# Antibody variants against Rickettsia prowazekii single-stranded DNA-binding protein

Target, the protein's SSB domain: LNKVILIGNVGRDPEIRTTGEGKKIINLSLATTETWKDRITSERKERTEWHRVVIFSEGLVSIVERYVTKGSKLYIEGSLQTRKWNDNSGQEKYTTEVVLQNFNSQL

Starting antibody Fv, with heavy and light chains each numbered sequentially: VH: QVQLVQSGAEVKKPGASVKVSCKAFGYTSYISFIHWVRQAPGQGLEWVGWIITPSGLTNYAQKFQGRVTMTRDTSISTAYMELSRLRSDDTAVYYCARAAPIGLALIIWGQGTMVTVSS VL: DIQMTQSPSSVSASVGDRVTIACRASESIRLGLNWYQQRPGKAPQLLIYAVDFLQSGVPSRFSGSGSGTDFTLTINSLQPEDFATYYCQQSSIQTSTFGGGTKLEIK

This is the structural model for those sequences.
């Protein structure tokens, strides 16, 4: 099973790309914030994690284009995918993304 | 396809509590974002609240705050709704439903559980 | 909480008629406006999600429209199976609210 569920806020307007084949792909930056009370100080604490979300589903892309902007609160279901790439100096780099595709992914 | 099967009908006295279960079945029986909706006889739909089953995070309609508790057991793909201090106007069919991300629409509904509160 | 006012509360119509049902929100809604059909003794079923997207298996005679606070469900050329109660729903991550319902009866 490879399932990721996030509820968070979009960090900036969605980035829309078009592939060489003319398909649209959306990149989102989604923030999740965890809040707790420090066991020792009793002070309220926060931690924000940023998630890379990539949307390949044609139906979901059209929804995001019409309705999703910076600050939008989203519930997403997707899967983890780690891709390897080389930077300008030739070093291998790894990026983990939450991927939304057609059949089992829902925005 | 996912199917939601709810526990059977219940008859309770005022002041009692009721706990309704909602179990997911199917190819991908994982439950994730479950809403509870009730409908009194002859009346419309009323949202009770939701639970995100992996985390246990909940949010309740203000009307039910303090009387409703939603829980889950992820090992058996089951969500629960408990309503305490029952009154006659809590008599209703209680539905569980799975919310989809798009529009947060309730795409899969359980069959409903009749809860009757009578003196 | 957002309040949803649905009108009319009932409508009497004949097979072949065109019927519109209105839903008004107390606050502006972007995406989370959905429509459900409920036949007597049955659980509700999703018809339209995200304002104007048809759920799989729903006949094309059903359509949704609207923006801001004003939304409409339209049924073109009523069929015998369309006599049911219809609900709009506002849904957000925080809360959800249903309209009061519209009972569609055969004339």
């Amino acid at each position: 099973l490879n399932k990721v569920i996030l509820i968070g806020n979009v960090g900036r307007d969605p980035e829309i790309r078009t592939t060489g084949e003319g398909k649209k792909i959306i990149n989102l930056s989604l923030a999740t914030t965890e809040t707790w009370k420090d066991r020792i100080t009793s002070e309220r604490k926060e931690r924000t994690e940023w998630h890379r979300v990539v949307i390949f589903s044609e139906g979901l892309v059209s929804i995001v284009e019409r309705y999703v902007t910076k600050g939008s609160k989203l519930y997403i279901e997707g899967s983890l995918q780690t891709r390897k790439w080389n930077d300008n100096s030739g070093q291998e780099k790894y990026t983990t993304e939450v991927v939304l595709q057609n059949f089992n992914s829902q925005l | 396809q996912v199917q939601l099967v709810q526990s059977g009908a219940e008859v309770k006295k005022p002041g009692a509590s009721v706990k309704v279960s909602c179990k997911a079945f199917g190819y991908t029986s994982y439950i994730s974002f479950i809403h509870w909706v009730r409908q009194a006889p002859g009346q419309g739909l009323e949202w009770v609240g939701w639970i995100i089953t992996p985390s246990g995070l909940t949010n309740y309609a203000q009307k039910f705050q303090g009387r409703v508790t939603m829980t889950r057991d992820t090992s058996i793909s089951t969500a629960y709704m408990e309503l305490s201090r029952l009154r006659s106007d809590d008599t209703a069919v209680y539905y569980c439903a799975r919310a989809a991300p798009i529009g947060l629409a309730l795409i899969i509904w359980g069959q409903g559980t009749m809860v009757t509160v009578s003196s | 909480d957002i309040q949803m006012t649905q009108s009319p509360s009932s409508v009497s119509a004949s097979v072949g008629d065109r019927v519109t049902i209105a839903c008004r929100a107390s606050e502006s809604i972007r995406l989370g406006l959905n429509w459900y059909q409920q036949r007597p003794g049955k659980a509700p079923q999703l018809l339209i999600y995200a304002v104007d997207f048809l759920q799989s298996g729903v006949p094309s005679r059903f359509s949704g429209s609207g923006s801001g606070t004003d939304f409409t469900l339209t049924i073109n050329s009523l069929q015998p199976e369309d006599f049911a109660t219809y609900y709009c729903q506002q849904s957000s991550i925080q809360t959800s609210t249903f309209g009061g319902g519209t009972k569609l009866e055969i004339k």

All structures and binding outcomes here were computed rather than measured, so read them as predictions.

## Candidate 1

The predicted outcome for tryptophan in place of heavy Ile52, compared with the starting design, was a wash. Isoleucine had touched target Ile7, while the larger ring also reached Ile5 and Tyr75. However, the pose shifted and heavy Ile102 left target Leu60 and Ile63, perhaps cancelling any benefit. Isoleucine stayed.

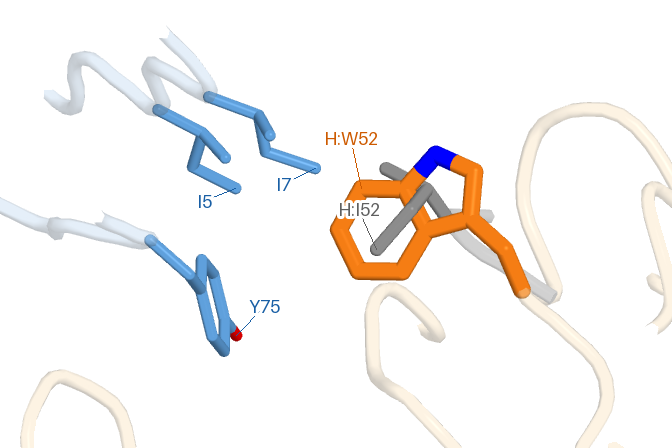
Tryptophan (orange) in place of heavy Ile52 (gray), with target Ile5, Ile7 and Tyr75 (blue). These views use one predicted model apiece and draw its polar contacts as dashes; the discussion ignores those that don't recur across predictions.

## Candidate 2

With leucine in place of light Ile93, modelled binding resembled that of the starting design. Leucine kept target Lys73 and Tyr75 and exchanged Ile7 for Leu74, apparently an even hydrophobic trade in this setting. The mutation was not kept.

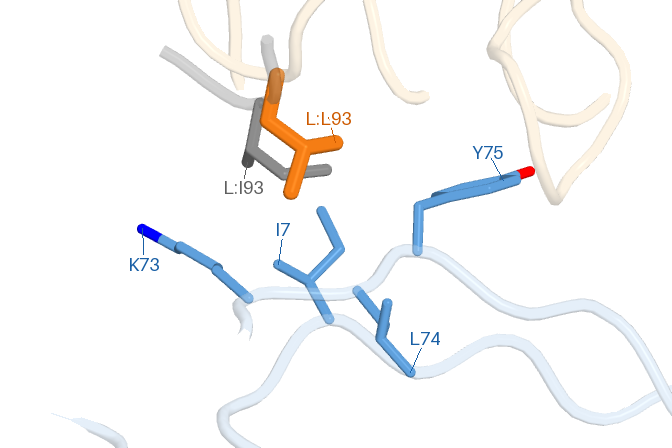
Leucine in place of light Ile93, with target Ile7, Lys73, Leu74 and Tyr75.

## Candidate 3

Tyrosine in place of light Phe53 made a better predicted binder than the starting design. Phenylalanine, in CDR-L2, had rested against target Ile63 and Arg66. Tyrosine packed against Ser62 and Ile63 and hydrogen-bonded to Ser62 and Arg66, so its hydroxyl may have helped here, on a partly polar helix. This became the best design so far.

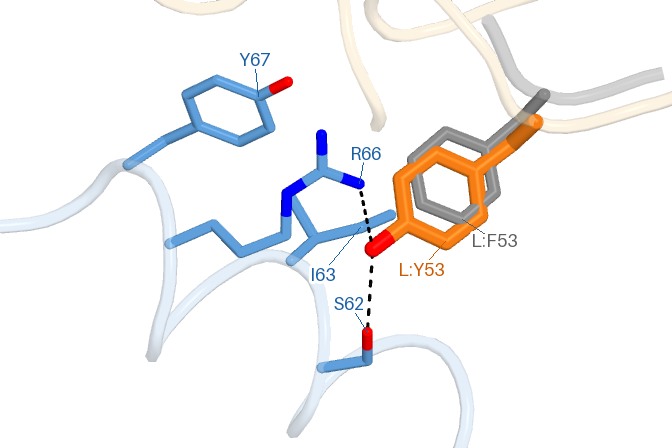
Tyrosine in place of light Phe53, with target Ser62, Ile63, Arg66 and Tyr67.

## Candidate 4

The binder bearing tyrosine in place of heavy Ile102 was predicted to engage the target far less tightly than the best design so far. Isoleucine, in CDR-H3, had nestled against target Leu60 and Ile63. The variant could not be placed reliably and was dropped; a bulky ring with a polar tip may not fit that hydrophobic patch.

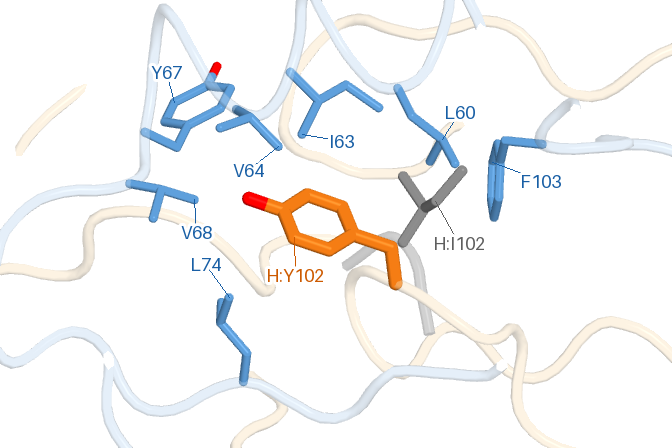
Tyrosine in place of heavy Ile102, with target residues including Leu60, Ile63 and Val64.

## Candidate 5

Leucine in place of heavy Ile31 left predicted binding essentially unaffected. Neither residue made a consistent target contact from this CDR-H1 position, which may explain the tolerance, although contacts elsewhere rearranged. Isoleucine was retained.

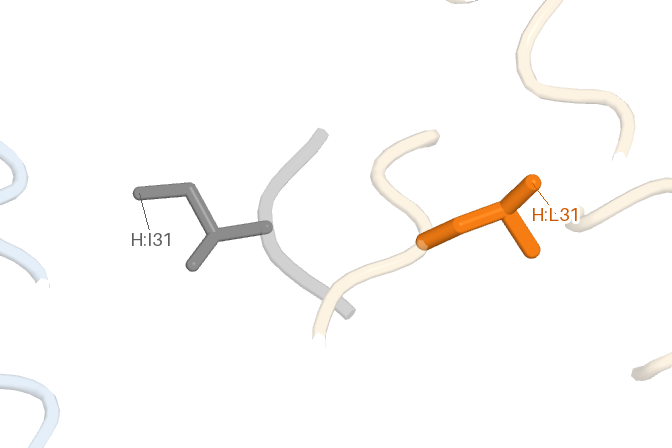
Leucine in place of heavy Ile31, with the old binder overlaid on the new pose and no target residue near enough to draw.

## Candidate 6

Serine in place of heavy Pro101 probably weakened predicted affinity. Proline had lain against target Tyr75 and Glu77. Serine kept Tyr75, lost Glu77 and hydrogen-bonded to the backbone of target Gln106 and Leu107. Those bonds may not have repaid the loss of proline's rigid ring in CDR-H3, and serine was set aside.

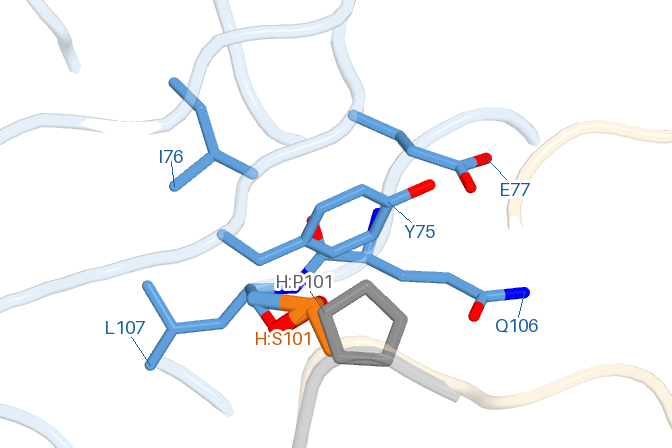
Serine in place of heavy Pro101, with target Tyr75, Glu77, Gln106 and Leu107.

## Candidate 7

For phenylalanine in place of heavy Pro101 together with methionine in place of light Arg30, the computed outcome was a loss against the best design so far. Phenylalanine kept target Tyr75 and reached Leu60, Ile76 and Leu100, but left Glu77. Methionine only grazed target Tyr67, whose backbone arginine had hydrogen-bonded. Either a looser loop or the missing bond could be responsible, and neither mutation was kept.

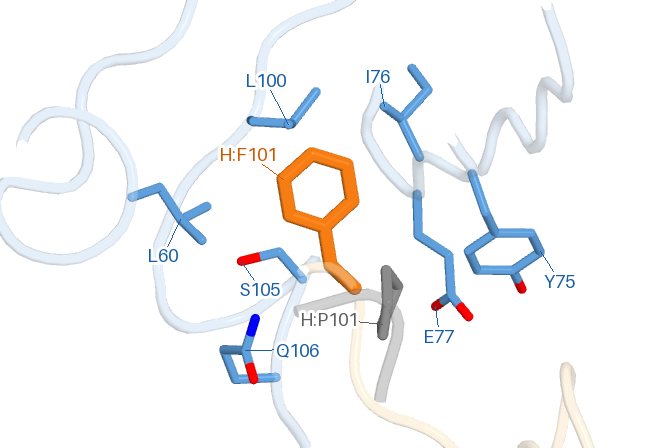
Phenylalanine in place of heavy Pro101, with target Leu60, Tyr75, Ile76, Glu77 and Leu100.

## Candidate 8

With phenylalanine in place of light Leu31, predicted binding surpassed that of the best design so far. Leucine, in CDR-L1, had contacted only target Tyr67, whereas the ring spanned Tyr67 and Ile63, and light Ala50 now met Ile63 too. Fuller cover of this hydrophobic helix face plausibly helped. Light Phe31 was carried forward alongside Tyr53.

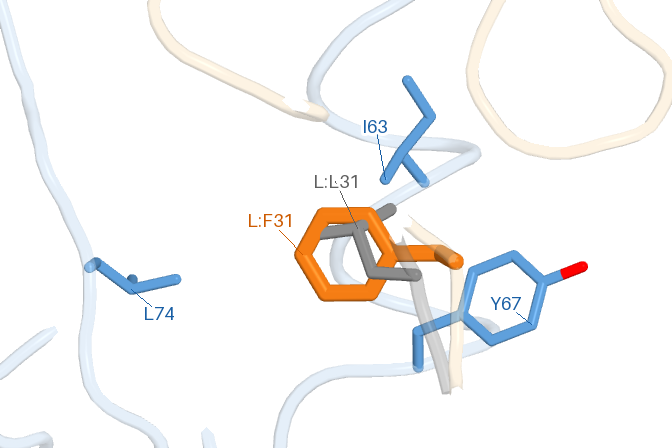
Phenylalanine in place of light Leu31, with target Ile63, Tyr67 and Leu74.

## Candidate 9

Putting phenylalanine back in place of light Tyr53 was predicted to be roughly neutral. The ring still lay against target Ser62, Ile63 and Arg66, but both hydrogen bonds disappeared. The hydroxyl's value therefore seemed to depend on context, perhaps mattering less with light Phe31 present. Tyrosine stayed.

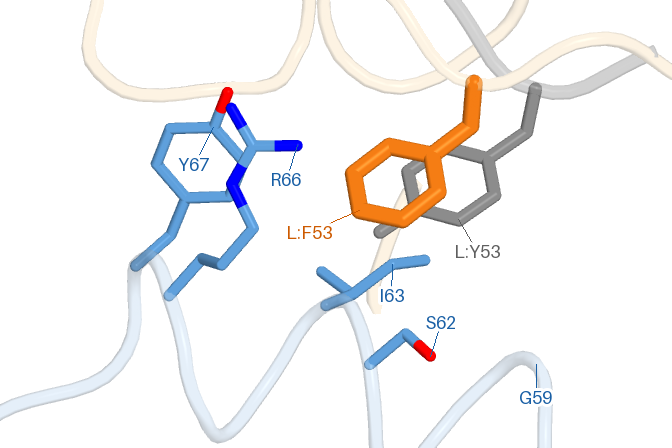
Phenylalanine in place of light Tyr53, with target Ser62, Ile63 and Arg66.

## Candidate 10

The binder with glycine in place of heavy Ser32 was expected to hold the target less tightly than the best design so far. Serine had hydrogen-bonded to target Glu77; glycine merely brushed Ile5, Tyr75 and Glu77, and the pose moved. The missing hydroxyl or a more flexible CDR-H1 could explain this. Serine was retained.

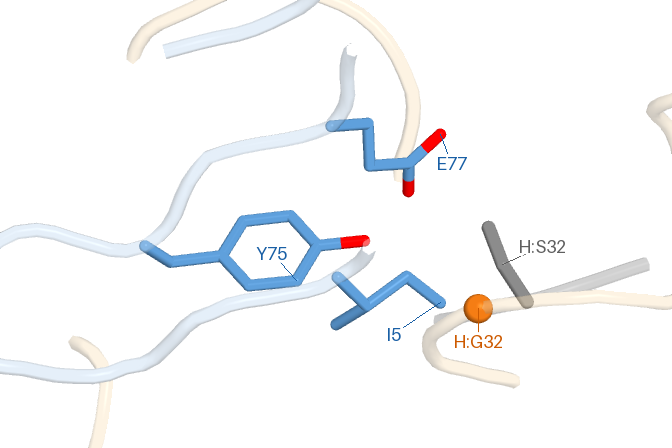
Glycine in place of heavy Ser32, with target Ile5, Tyr75 and Glu77.

## Candidate 11

The verdict on glycine in place of light Arg30 plus glutamate in place of light Phe31 was far poorer predicted binding. Arginine had hydrogen-bonded to target Thr69 and the Tyr67 backbone, while phenylalanine covered Ile63 and Tyr67. No trustworthy pose emerged, so lost bonds and a charge on a hydrophobic surface remained only possible causes. Both mutations were discarded.

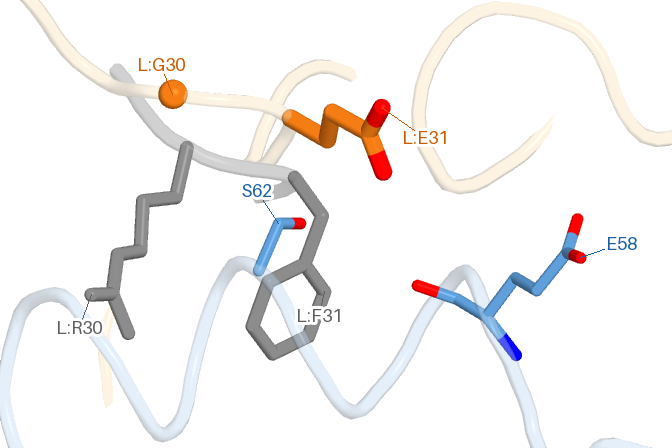
Glycine and glutamate in place of light Arg30 and Phe31, with the old binder overlaid on the new pose beside target Glu58 and Ser62.

## Candidate 12

Tyrosine in place of light Ala50, combined with glutamate in place of light Ile93, greatly weakened predicted affinity. Alanine had sat against target Ile63, and isoleucine against Ile7, Lys73, Leu74 and Tyr75. Crowding or a buried charge might be to blame, but the modelled complex was too uncertain to tell. The pair was dropped.

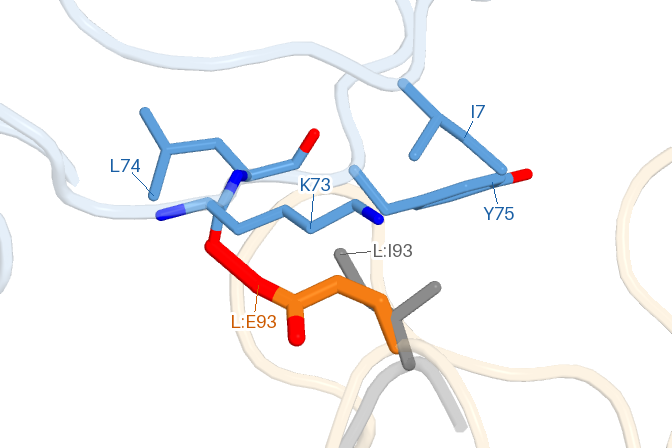
Glutamate in place of light Ile93, with target Ile7, Lys73, Leu74 and Tyr75.

## Candidate 13

For tyrosine in place of light Phe31 with glutamate in place of light Gln94, the predicted outcome was a draw with the best design so far. Tyrosine preserved the contacts with target Ile63 and Tyr67. Glutamate formed a salt bridge with target Lys73, which glutamine had scarcely reached. Such bridges often barely repay the cost of shedding water, as may have happened here. Neither mutation was adopted.

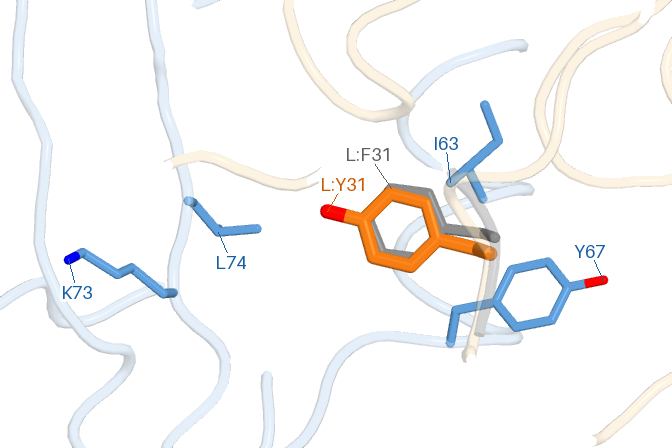
Tyrosine in place of light Phe31, with target Ile63, Tyr67, Lys73 and Leu74.

## Candidate 14

When leucine in place of light Ile93 was tried again, modelled binding trailed that of the best design so far. Isoleucine, in CDR-L3, had touched target Ile7, Lys73, Leu74 and Tyr75; leucine held only Lys73. With light Phe31 and Tyr53 now present, side-chain shape apparently mattered more than before. Isoleucine remained.

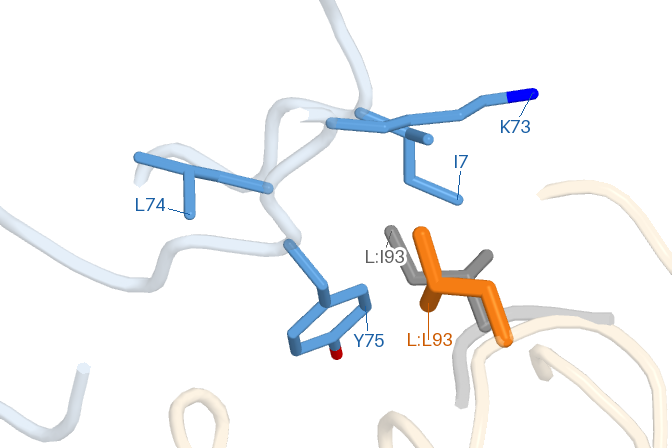
Leucine in place of light Ile93, beside target Ile7, Lys73, Leu74 and Tyr75.

## Candidate 15

Methionine in place of heavy Phe33, with threonine in place of heavy Gly103, made a far better predicted binder. Methionine packed against target Tyr75 as phenylalanine had, and added a hydrogen bond to it through its own backbone. Threonine skimmed target Ile63, where glycine had made no lasting contact. Elsewhere, heavy Tyr27 and Ile31 reached target Leu1 and the heavy Thr28 backbone bonded to target Lys3, while heavy Tyr30 left Lys3 and heavy Ser32 lost its bond to target Glu77. A resettled CDR-H1 may have contributed, but neither mutation was tested alone. Both were kept.

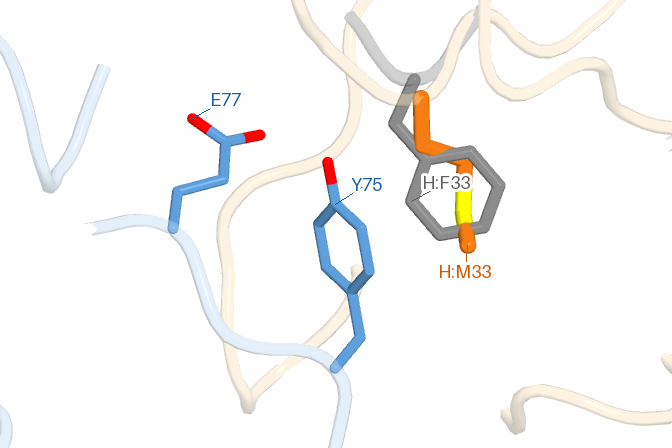
Methionine in place of heavy Phe33, with target Tyr75 and Glu77.

## What the predictions favored

Candidate 15 was the best overall, carrying heavy Met33 and Thr103 and light Phe31 and Tyr53. Its interface was modelled with confidence, and its predicted binding far exceeded that of the start.

Final sequence: VH: QVQLVQSGAEVKKPGASVKVSCKAFGYTSYISMIHWVRQAPGQGLEWVGWIITPSGLTNYAQKFQGRVTMTRDTSISTAYMELSRLRSDDTAVYYCARAAPITLALIIWGQGTMVTVSS VL: DIQMTQSPSSVSASVGDRVTIACRASESIRFGLNWYQQRPGKAPQLLIYAVDYLQSGVPSRFSGSGSGTDFTLTINSLQPEDFATYYCQQSSIQTSTFGGGTKLEIK

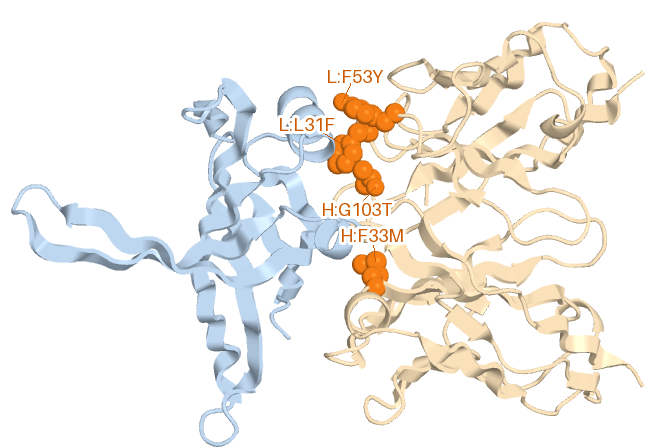
The final complex, with the target pale blue, the binder pale orange and side chains that differ from the start as orange spheres.

The predictions favored covering two target surfaces. On the strands around target Ile7 and Tyr75, this meant nonpolar side chains: heavy Met33 (introduced with Thr103), Ile52, Pro101 and Leu104, and light Ile93. Beside them, heavy Arg98 paired with target Glu77. On the helix from target Leu60 to Tyr67, it meant isoleucine at heavy 102 and aromatic rings at light 31 and 53, edged by hydrogen bonds from light Arg30 and a salt bridge from light Asp52 to target Arg66.

The predictions disfavored tyrosine at heavy 102, glycine at heavy 32, leucine at light 93 in the later background and, probably, replacing heavy Pro101. Glutamate at light 31 or 93 also looked risky, though each was tried only alongside another mutation. Extra contacts or a new salt bridge did not guarantee better predicted binding.